# Mutations of a minibinder against a bacterial DDE-type recombinase

The target is a DDE-type integrase/transposase/recombinase from Bacilli, possibly a single domain of the protein.

Target sequence: KKFKPGYSLSDHINRKNLIQTEPTKKNKVWSTDITYIPTQQGRDYLSTIMDRYTKKVIAWDLGKRMTVELVQKTLNKAIKSQDYPEAVILHSDQGSQYTSLEYEELLKYYGMTHSFSR

Starting binder, a helical protein of 91 residues: NAEELKRFIEALIKILSSSSGKDLDKIKKVGKKILEKIAKNEDDEKDIKKAQLVANVLAIIIVEKLEEAGDTELAKKAEKIQDELAKLMRR

Folding the sequences together gives this model.
């Protein structure tokens, strides 16, 4: 039985893509990203979490800035919407909102492993 | 592939037009902006993939807002469109 490389503290200095194969059922791997959305007031940032198996978005939130609070709110919504699944891998880019200590601590709190794209 | 995505987004906007609410107007504008981007960049694979993602998000936003408004039948229609969008993204 092999360990997946992926642990919250060392992820700050050794951020790797942990997704070797696509998941075979829901709530195993989630992807998160921020997308730029034009609005009447100019531009908003849309934070999303998508299940990599179903390809359905399971949580979203809007903000005026790409903040840690925005992505934390989105994660909390995803966890609640899926009835607190265990051992989910979260895949993100290396944006500062996702590499922050606050975000890593939230992932650890939910028992999640953090995977990073290049 | 772009034509299917456009049809699904148009269907979502039509569902929104059957319901009232000021937050729904903002969502309609986002949907229209996605349609404009698709028409402009039909052959750009990266833009089409991004539009598919944003359309998936648009669908769940619409379902949530319609359920909040008590428009359960419209919410079910929007959810079926999200299912179709997810199928499109798996291809």
């Amino acid at each position: 039985k092999k360990f997946k490389p992926g642990y919250s503290l060392s992820d700050h200095i050794n951020r790797k893509n942990l997704i070797q194969t696509e998941p075979t059922k829901k709530n195993k791997v989630w992807s998160t990203d921020i997308t730029y959305i034009p609005t009447q007031q100019g531009r908003d940032y849309l934070s999303t979490i998508m299940d990599r198996y179903t390809k359905k978005v399971i949580a979203w939130d809007l903000g005026k800035r790409m903040t840690v609070e925005l992505v934390q709110k989105t994660l909390n919504k995803a966890i609640k919407s899926q009835d607190y699944p265990e051992a989910v891998i979260l895949h993100s880019d290396q944006g500062s909102q996702y590499t922050s200590l606050e975000y890593e601590e939230l992932l650890k709190y939910y028992g999640m492993t953090h995977s990073f794209s290049r | 592939n772009a034509e299917e995505l456009k049809r699904f987004i148009e269907a979502l906007i039509k569902i929104l037009s059957s319901s009232s609410g000021k937050d729904l107007d903002k969502i309609k504008k986002v949907g229209k902006k996605i349609l404009e981007k698709i028409a402009k960049n039909e052959d750009d694979e990266k833009d089409i993939k991004k539009a598919q993602l944003v359309a998936n998000v648009l669908a769940i936003i619409i379902v949530e807002k319609l359920e909040e408004a008590g428009d359960t039948e419209l919410a079910k229609k929007a959810e079926k469109i999200q299912d179709e969008l997810a199928k499109l993204m798996r291809r």

The target's site includes strands bearing Thr35, Ile37, Leu46, Thr48, Met50, Ile58 and Trp60, and a loop running from Thr54 to Val57. The starting binder meets it mainly with its third and fourth helices. All structures and changes in binding come from a model's assessment of each variant's interface, and none is measured. Each design is compared with its parent, the best design up to that point.

## Lysine in place of Gln82

Predicted affinity decreases sharply with lysine in place of Gln82. On the fourth helix, the glutamine rests against target Lys56 and hydrogen-bonds to the backbone of target Val57. The variant has no reliable pose, but a positive charge beside Lys56 is plausibly unfavorable.

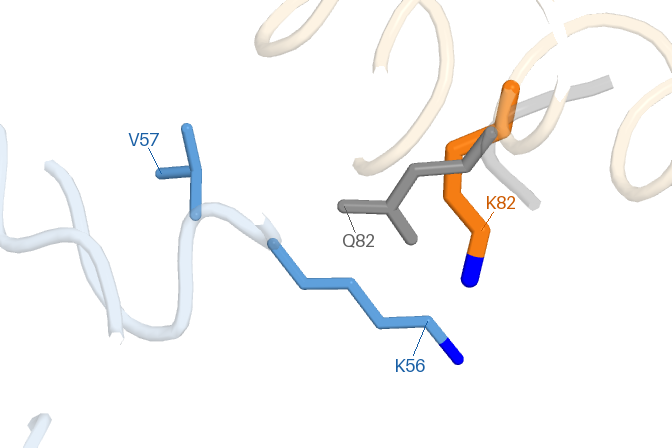
Lysine (orange) in place of binder Gln82 (gray), with target Lys56 and Val57 (blue). Throughout, dashed lines are the polar contacts of just the one model drawn; only those that persist from model to model count as bonds in the text.

## Leucine in place of Ile61

Leucine in place of Ile61, on the third helix, lowers predicted affinity. The isoleucine lies against target Trp60, whereas the variant cannot be placed with confidence. Both side chains are hydrophobic and equal in size, so shape may be what matters.

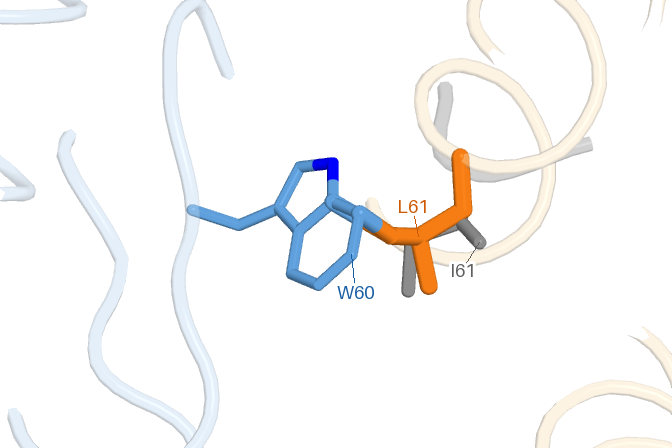
Leucine in place of binder Ile61, with target Trp60.

## Aspartate in place of Gln82

With aspartate in place of Gln82, predicted affinity falls steeply and the pose is uncertain. Since both charges fare badly, repulsion from target Lys56 cannot be the whole explanation. Glutamine probably supplies a neutral amide of the right length to reach the target backbone.

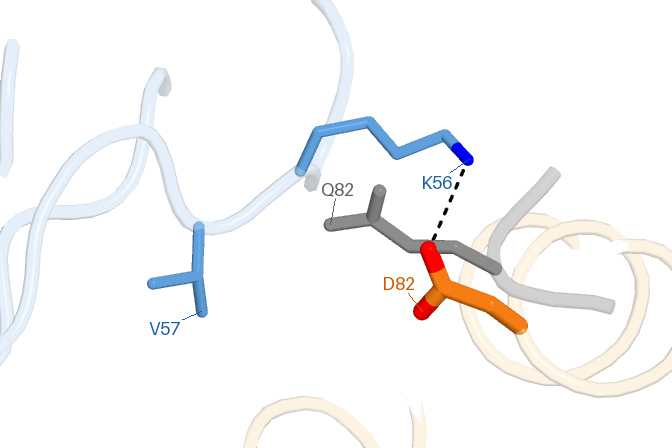
Aspartate in place of binder Gln82, with target Lys56 and Val57.

## Glutamate in place of Lys29

Glutamate in place of Lys29 increases predicted affinity. The lysine, on the second helix, only grazes target Gln40, and the glutamate makes no lasting contact. Contacts do not explain the gain, although less positive charge may suit this lysine-bearing site. This design becomes the parent.

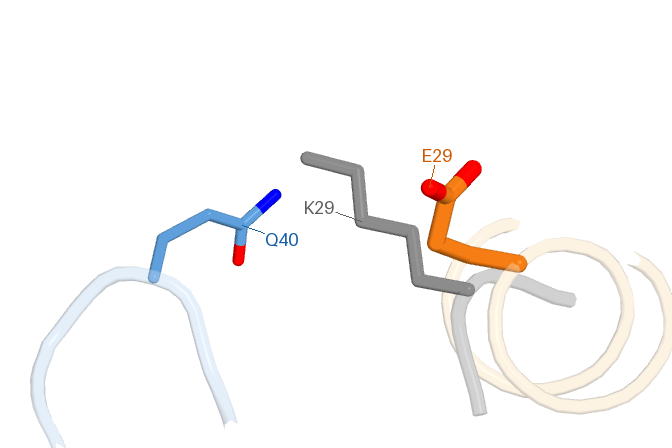
Glutamate in place of binder Lys29, with target Gln40.

## Lysine in place of Arg90

Predicted affinity is essentially unchanged by lysine in place of Arg90, and the mutation is not kept. Near the binder's C-terminus, arginine hydrogen-bonds to the backbone of target Thr54 and leans on Lys55, which lysine merely brushes. These peripheral contacts appear dispensable.

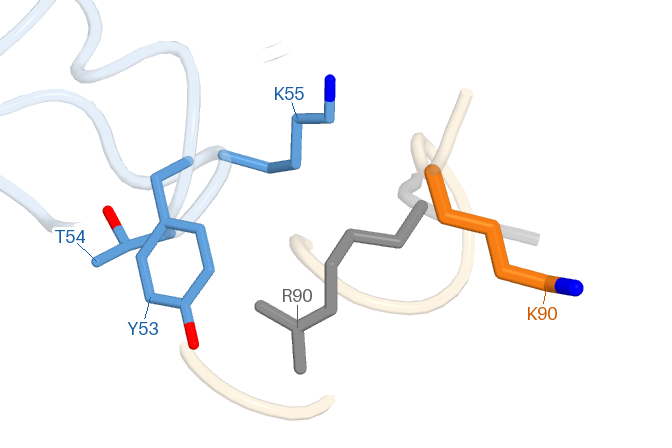
Lysine in place of binder Arg90, with target Tyr53, Thr54 and Lys55.

## Methionine in place of Ile60 and serine in place of Ala86

Together, methionine in place of Ile60 and serine in place of Ala86 decrease predicted affinity. Methionine keeps the third helix's contacts with target Val57 and Ile58 and extends to Ala59 and Trp60, while serine adds a hydrogen bond to the backbone of target Lys55. Elsewhere, binder Val30 reaches target Ile37, but binder Asn56 leaves target Lys56. Added contacts need not mean a better fit, and neither mutation can be singled out.

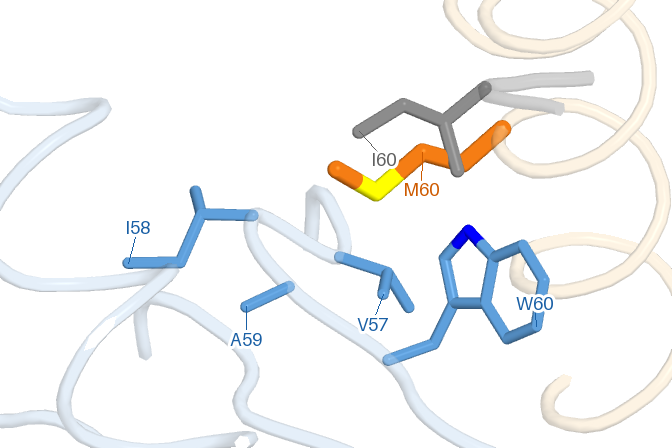
Methionine in place of binder Ile60, with target Val57, Ile58, Ala59 and Trp60.

## Isoleucine in place of Leu53

Isoleucine in place of Leu53 reduces predicted affinity. From the third helix, leucine lightly touches target Thr35, Thr48, Met50 and Val57, whereas isoleucine settles on Thr48. Binder Val54 gains target Ile37, but binder Asn56 and Gln82 lose their packing on target Lys56, and binder Ile60 loses target Ile58. Branching nearer the backbone may shift the helix.

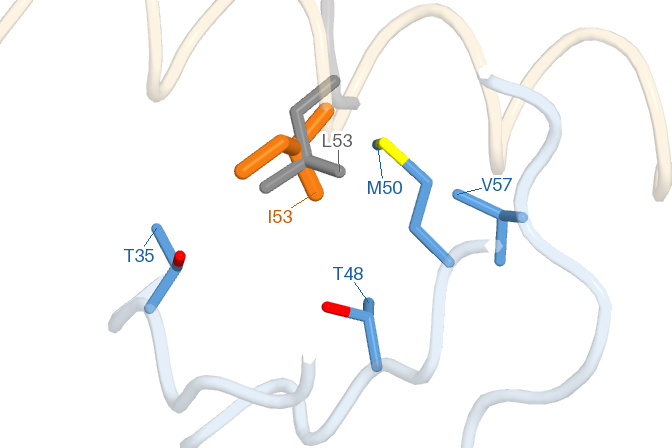
Isoleucine in place of binder Leu53, with target Thr35, Thr48, Met50 and Val57.

## Threonine in place of Ile61 and glycine in place of Glu64

Predicted affinity rises with threonine in place of Ile61 and glycine in place of Glu64. Threonine trades packing on target Trp60 for a hydrogen bond, and glycine gives up a faint contact with the same residue. The second helix engages, with binder Asp23 on target Trp60 and Leu62 and binder Lys26 on Thr39. Binder Val57 loses target Leu46, binder Ile60 loses Ile58, and binder Gln82 loses its backbone hydrogen bond.

Smaller side chains may make room around the tryptophan, which would fit the earlier result with leucine, but the two contributions cannot be separated. Both mutations pass into the new parent.

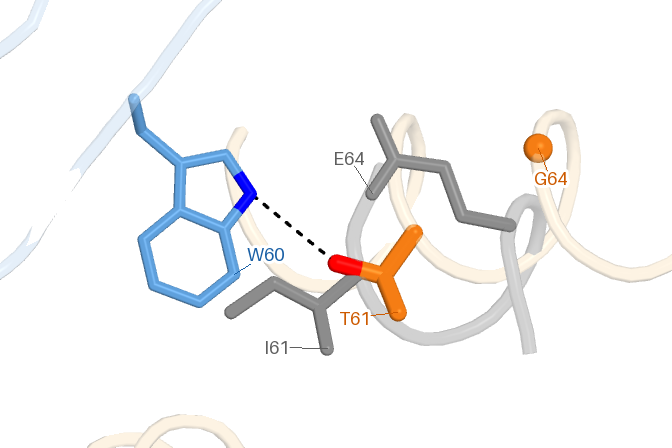
Threonine and glycine in place of binder Ile61 and Glu64, with target Trp60.

## Glutamine in place of Asp83

A large decrease in predicted affinity follows from glutamine in place of Asp83. The aspartate, on the fourth helix, forms a salt bridge with target Lys56 that a neutral amide cannot reproduce. No dependable pose emerges, which suggests that this charge pair helps anchor the binder.

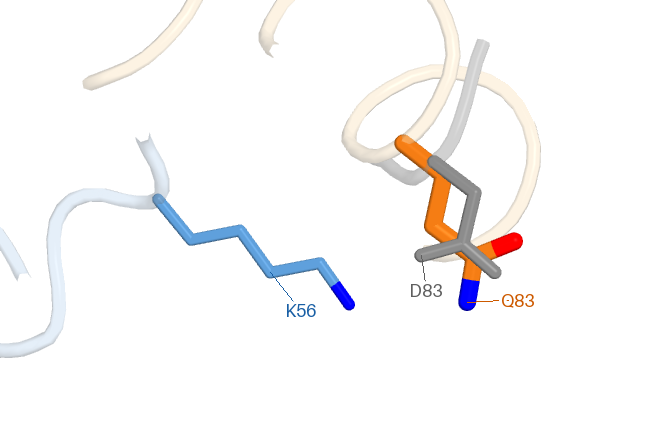
Glutamine in place of binder Asp83, overlaid on the parent's pose, with target Lys56.

## Leucine in place of Ile27 and arginine in place of Ala86

Leucine in place of Ile27, combined with arginine in place of Ala86, greatly lowers predicted affinity and leaves the pose unresolved. Ile27 sits on target Leu46, Trp60 and Leu62, while Ala86 skims target Thr54 and Lys55. Altered shape on the hydrophobic patch, a bulky cation near Lys55, or both could be responsible.

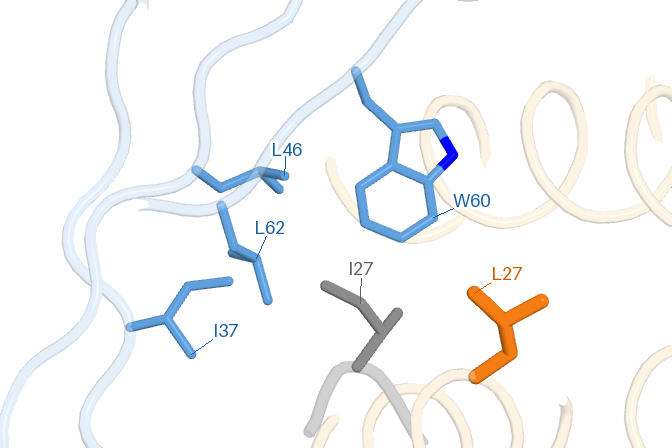
Leucine in place of binder Ile27, overlaid on the parent's pose, with target Ile37, Leu46, Trp60 and Leu62.

## Valine in place of Gly21

Valine in place of Gly21 sharply decreases predicted affinity, though neither residue holds a target contact. Binder Asp23 loses target Trp60 and Leu62, and binder Lys26 loses Thr39, despite a new salt bridge from binder Glu79 to target Lys56. Glycine permits backbone angles that valine disfavors, so this loop may need it to position the second helix.

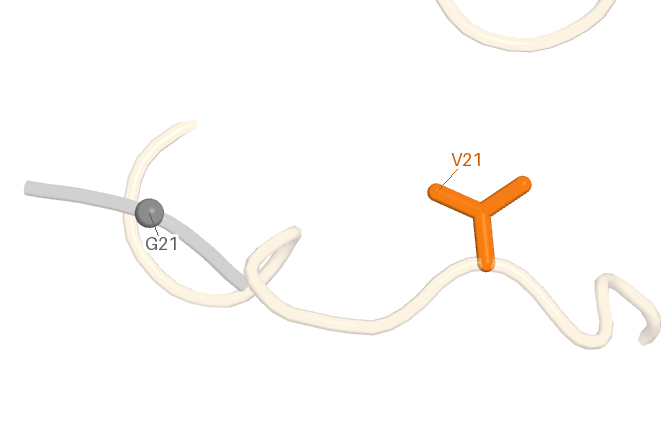
Valine in place of binder Gly21, with the parent overlaid on the new pose and no target residue near enough to draw.

## Valine in place of Asn56 and tryptophan in place of Gln82

Predicted affinity drops far below the parent's with valine in place of Asn56 and tryptophan in place of Gln82. The asparagine, on the third helix, hydrogen-bonds to the backbone of target Lys55 and Val57, and both original residues touch target Lys56. Valine's side chain cannot form those bonds, and tryptophan may crowd the loop. The pose is unreliable, and either mutation could account for the loss.

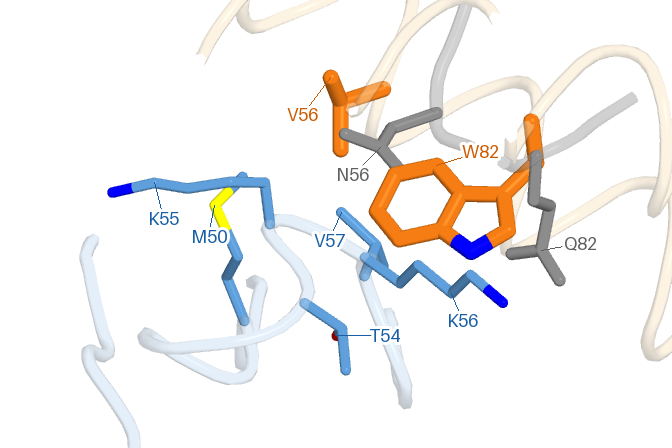
Valine and tryptophan in place of binder Asn56 and Gln82, overlaid on the parent's pose, with target Met50 and Thr54 to Val57.

## Glutamine in place of Asn56

With glutamine in place of Asn56, predicted affinity increases. The longer amide keeps the backbone hydrogen bonds to target Lys55 and Val57 and the packing on Lys56 and Val57. Binder Ile60 also regains target Ile58, and binder Gln82 recovers its bond to the Val57 backbone. The extra methylene may let these neighbors seat better. This design is the new parent.

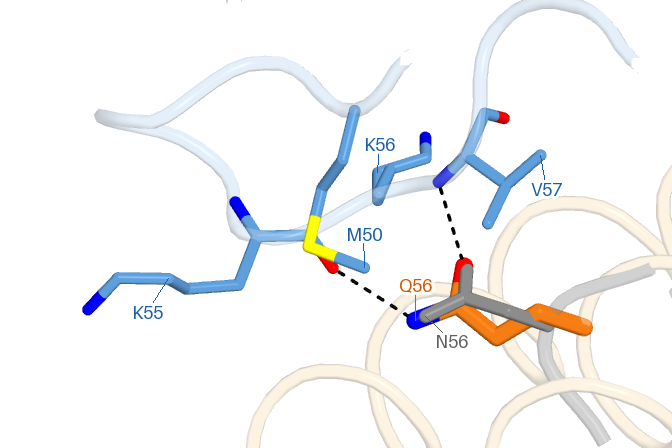
Glutamine in place of binder Asn56, with target Met50, Lys55, Lys56 and Val57.

## Glutamine in place of Ile60

Glutamine in place of Ile60 brings a steep fall in predicted affinity. Packing on target Ile58 gives way to a hydrogen bond with the backbone of target Val57. Binder Ala86 gains target Lys56, but binder Ile27 loses Leu46 and binder Leu53 loses Thr35. As with the methionine design, a longer, flexible side chain may fit less well than compact isoleucine.

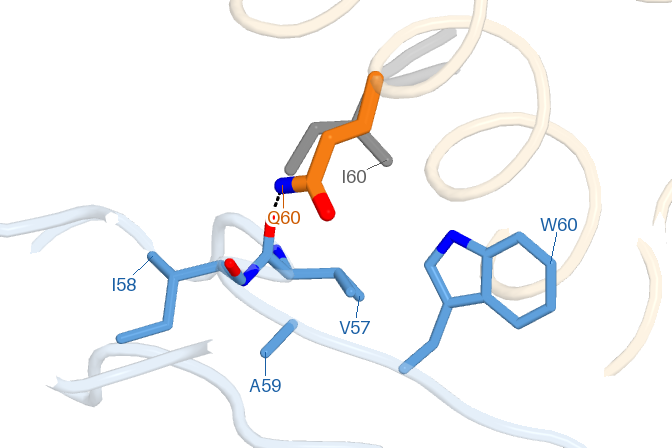
Glutamine in place of binder Ile60, with target Val57, Ile58, Ala59 and Trp60.

## Tyrosine in place of Lys26 and lysine in place of Arg90

Tyrosine in place of Lys26 with lysine in place of Arg90 decreases predicted affinity substantially. Although close to the positive target Lys64, Lys26 forms a salt bridge with target Asp44 and rests on Leu62. Tyrosine scarcely reaches either partner, and binder Asp23 leaves Trp60 and Leu62. Lys90 contacts target Thr54 and Lys55, where the arginine no longer holds. Because that mutation alone made little difference in an earlier parent, tyrosine is the likelier cause.

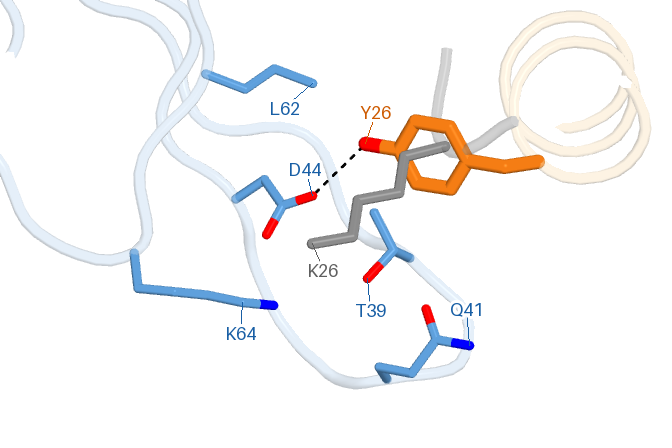
Tyrosine in place of binder Lys26, with target Thr39, Gln41, Asp44, Leu62 and Lys64.

## Lysine in place of Glu67

Lysine in place of Glu67 leaves predicted affinity about level and is not retained. Neither side chain engages the target from this third-helix position, which probably explains why reversing the charge matters little.

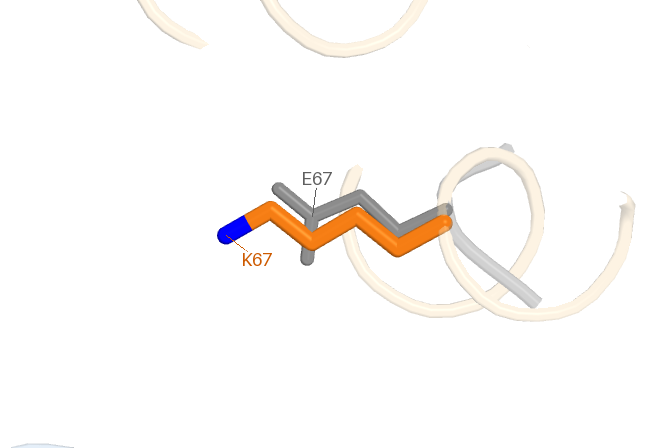
Lysine in place of binder Glu67, with no target residue near enough to draw.

## Tyrosine in place of Lys33

Predicted affinity hardly moves with tyrosine in place of Lys33, so the parent stands. The second-helix lysine brushes target Pro38, Thr39 and Gln40. Tyrosine finds no steady partner, while binder Glu29 picks up Gln40. This edge seems to contribute little.

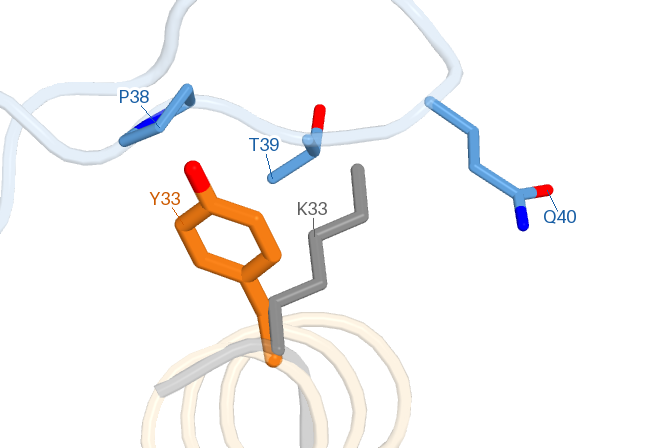
Tyrosine in place of binder Lys33, with target Pro38, Thr39 and Gln40.

## The final design and the target's preferences

The best design carries glutamate in place of Lys29, glutamine in place of Asn56, threonine in place of Ile61 and glycine in place of Glu64. Its predicted affinity is far above that of the starting binder, and its interface is modelled with confidence.

Final sequence: NAEELKRFIEALIKILSSSSGKDLDKIKEVGKKILEKIAKNEDDEKDIKKAQLVAQVLAITIVGKLEEAGDTELAKKAEKIQDELAKLMRR

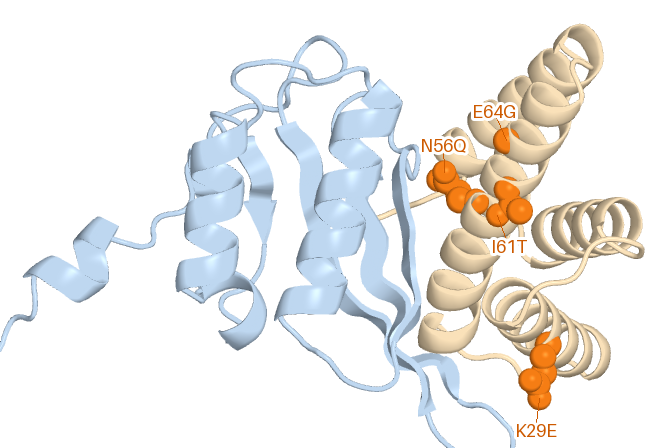
The final complex, with the target in pale blue, the binder in pale orange and mutated side chains as orange spheres.

At the target's Lys55 to Val57 loop, the predictions favor glutamines at binder positions 56 and 82 to bond with the backbone, and aspartate at 83 to pair with Lys56. Across the strands, they favor aliphatic residues of particular shape: binder Leu53 on target Thr35, Leu46 and Thr48, binder Ile60 on Ile58 and, less certainly, binder Ile27 on Leu46, Trp60 and Leu62. They also favor small residues at binder positions 61 and 64 as a pair, lysine at 26 facing target Asp44, glutamate at 29 and glycine at 21.

The predictions argue against charge at binder position 82, neutralizing Asp83, putting a polar side chain in place of Ile60, and treating leucine and isoleucine as interchangeable. Binder positions 33, 67 and 90 appear tolerant of the mutations tried.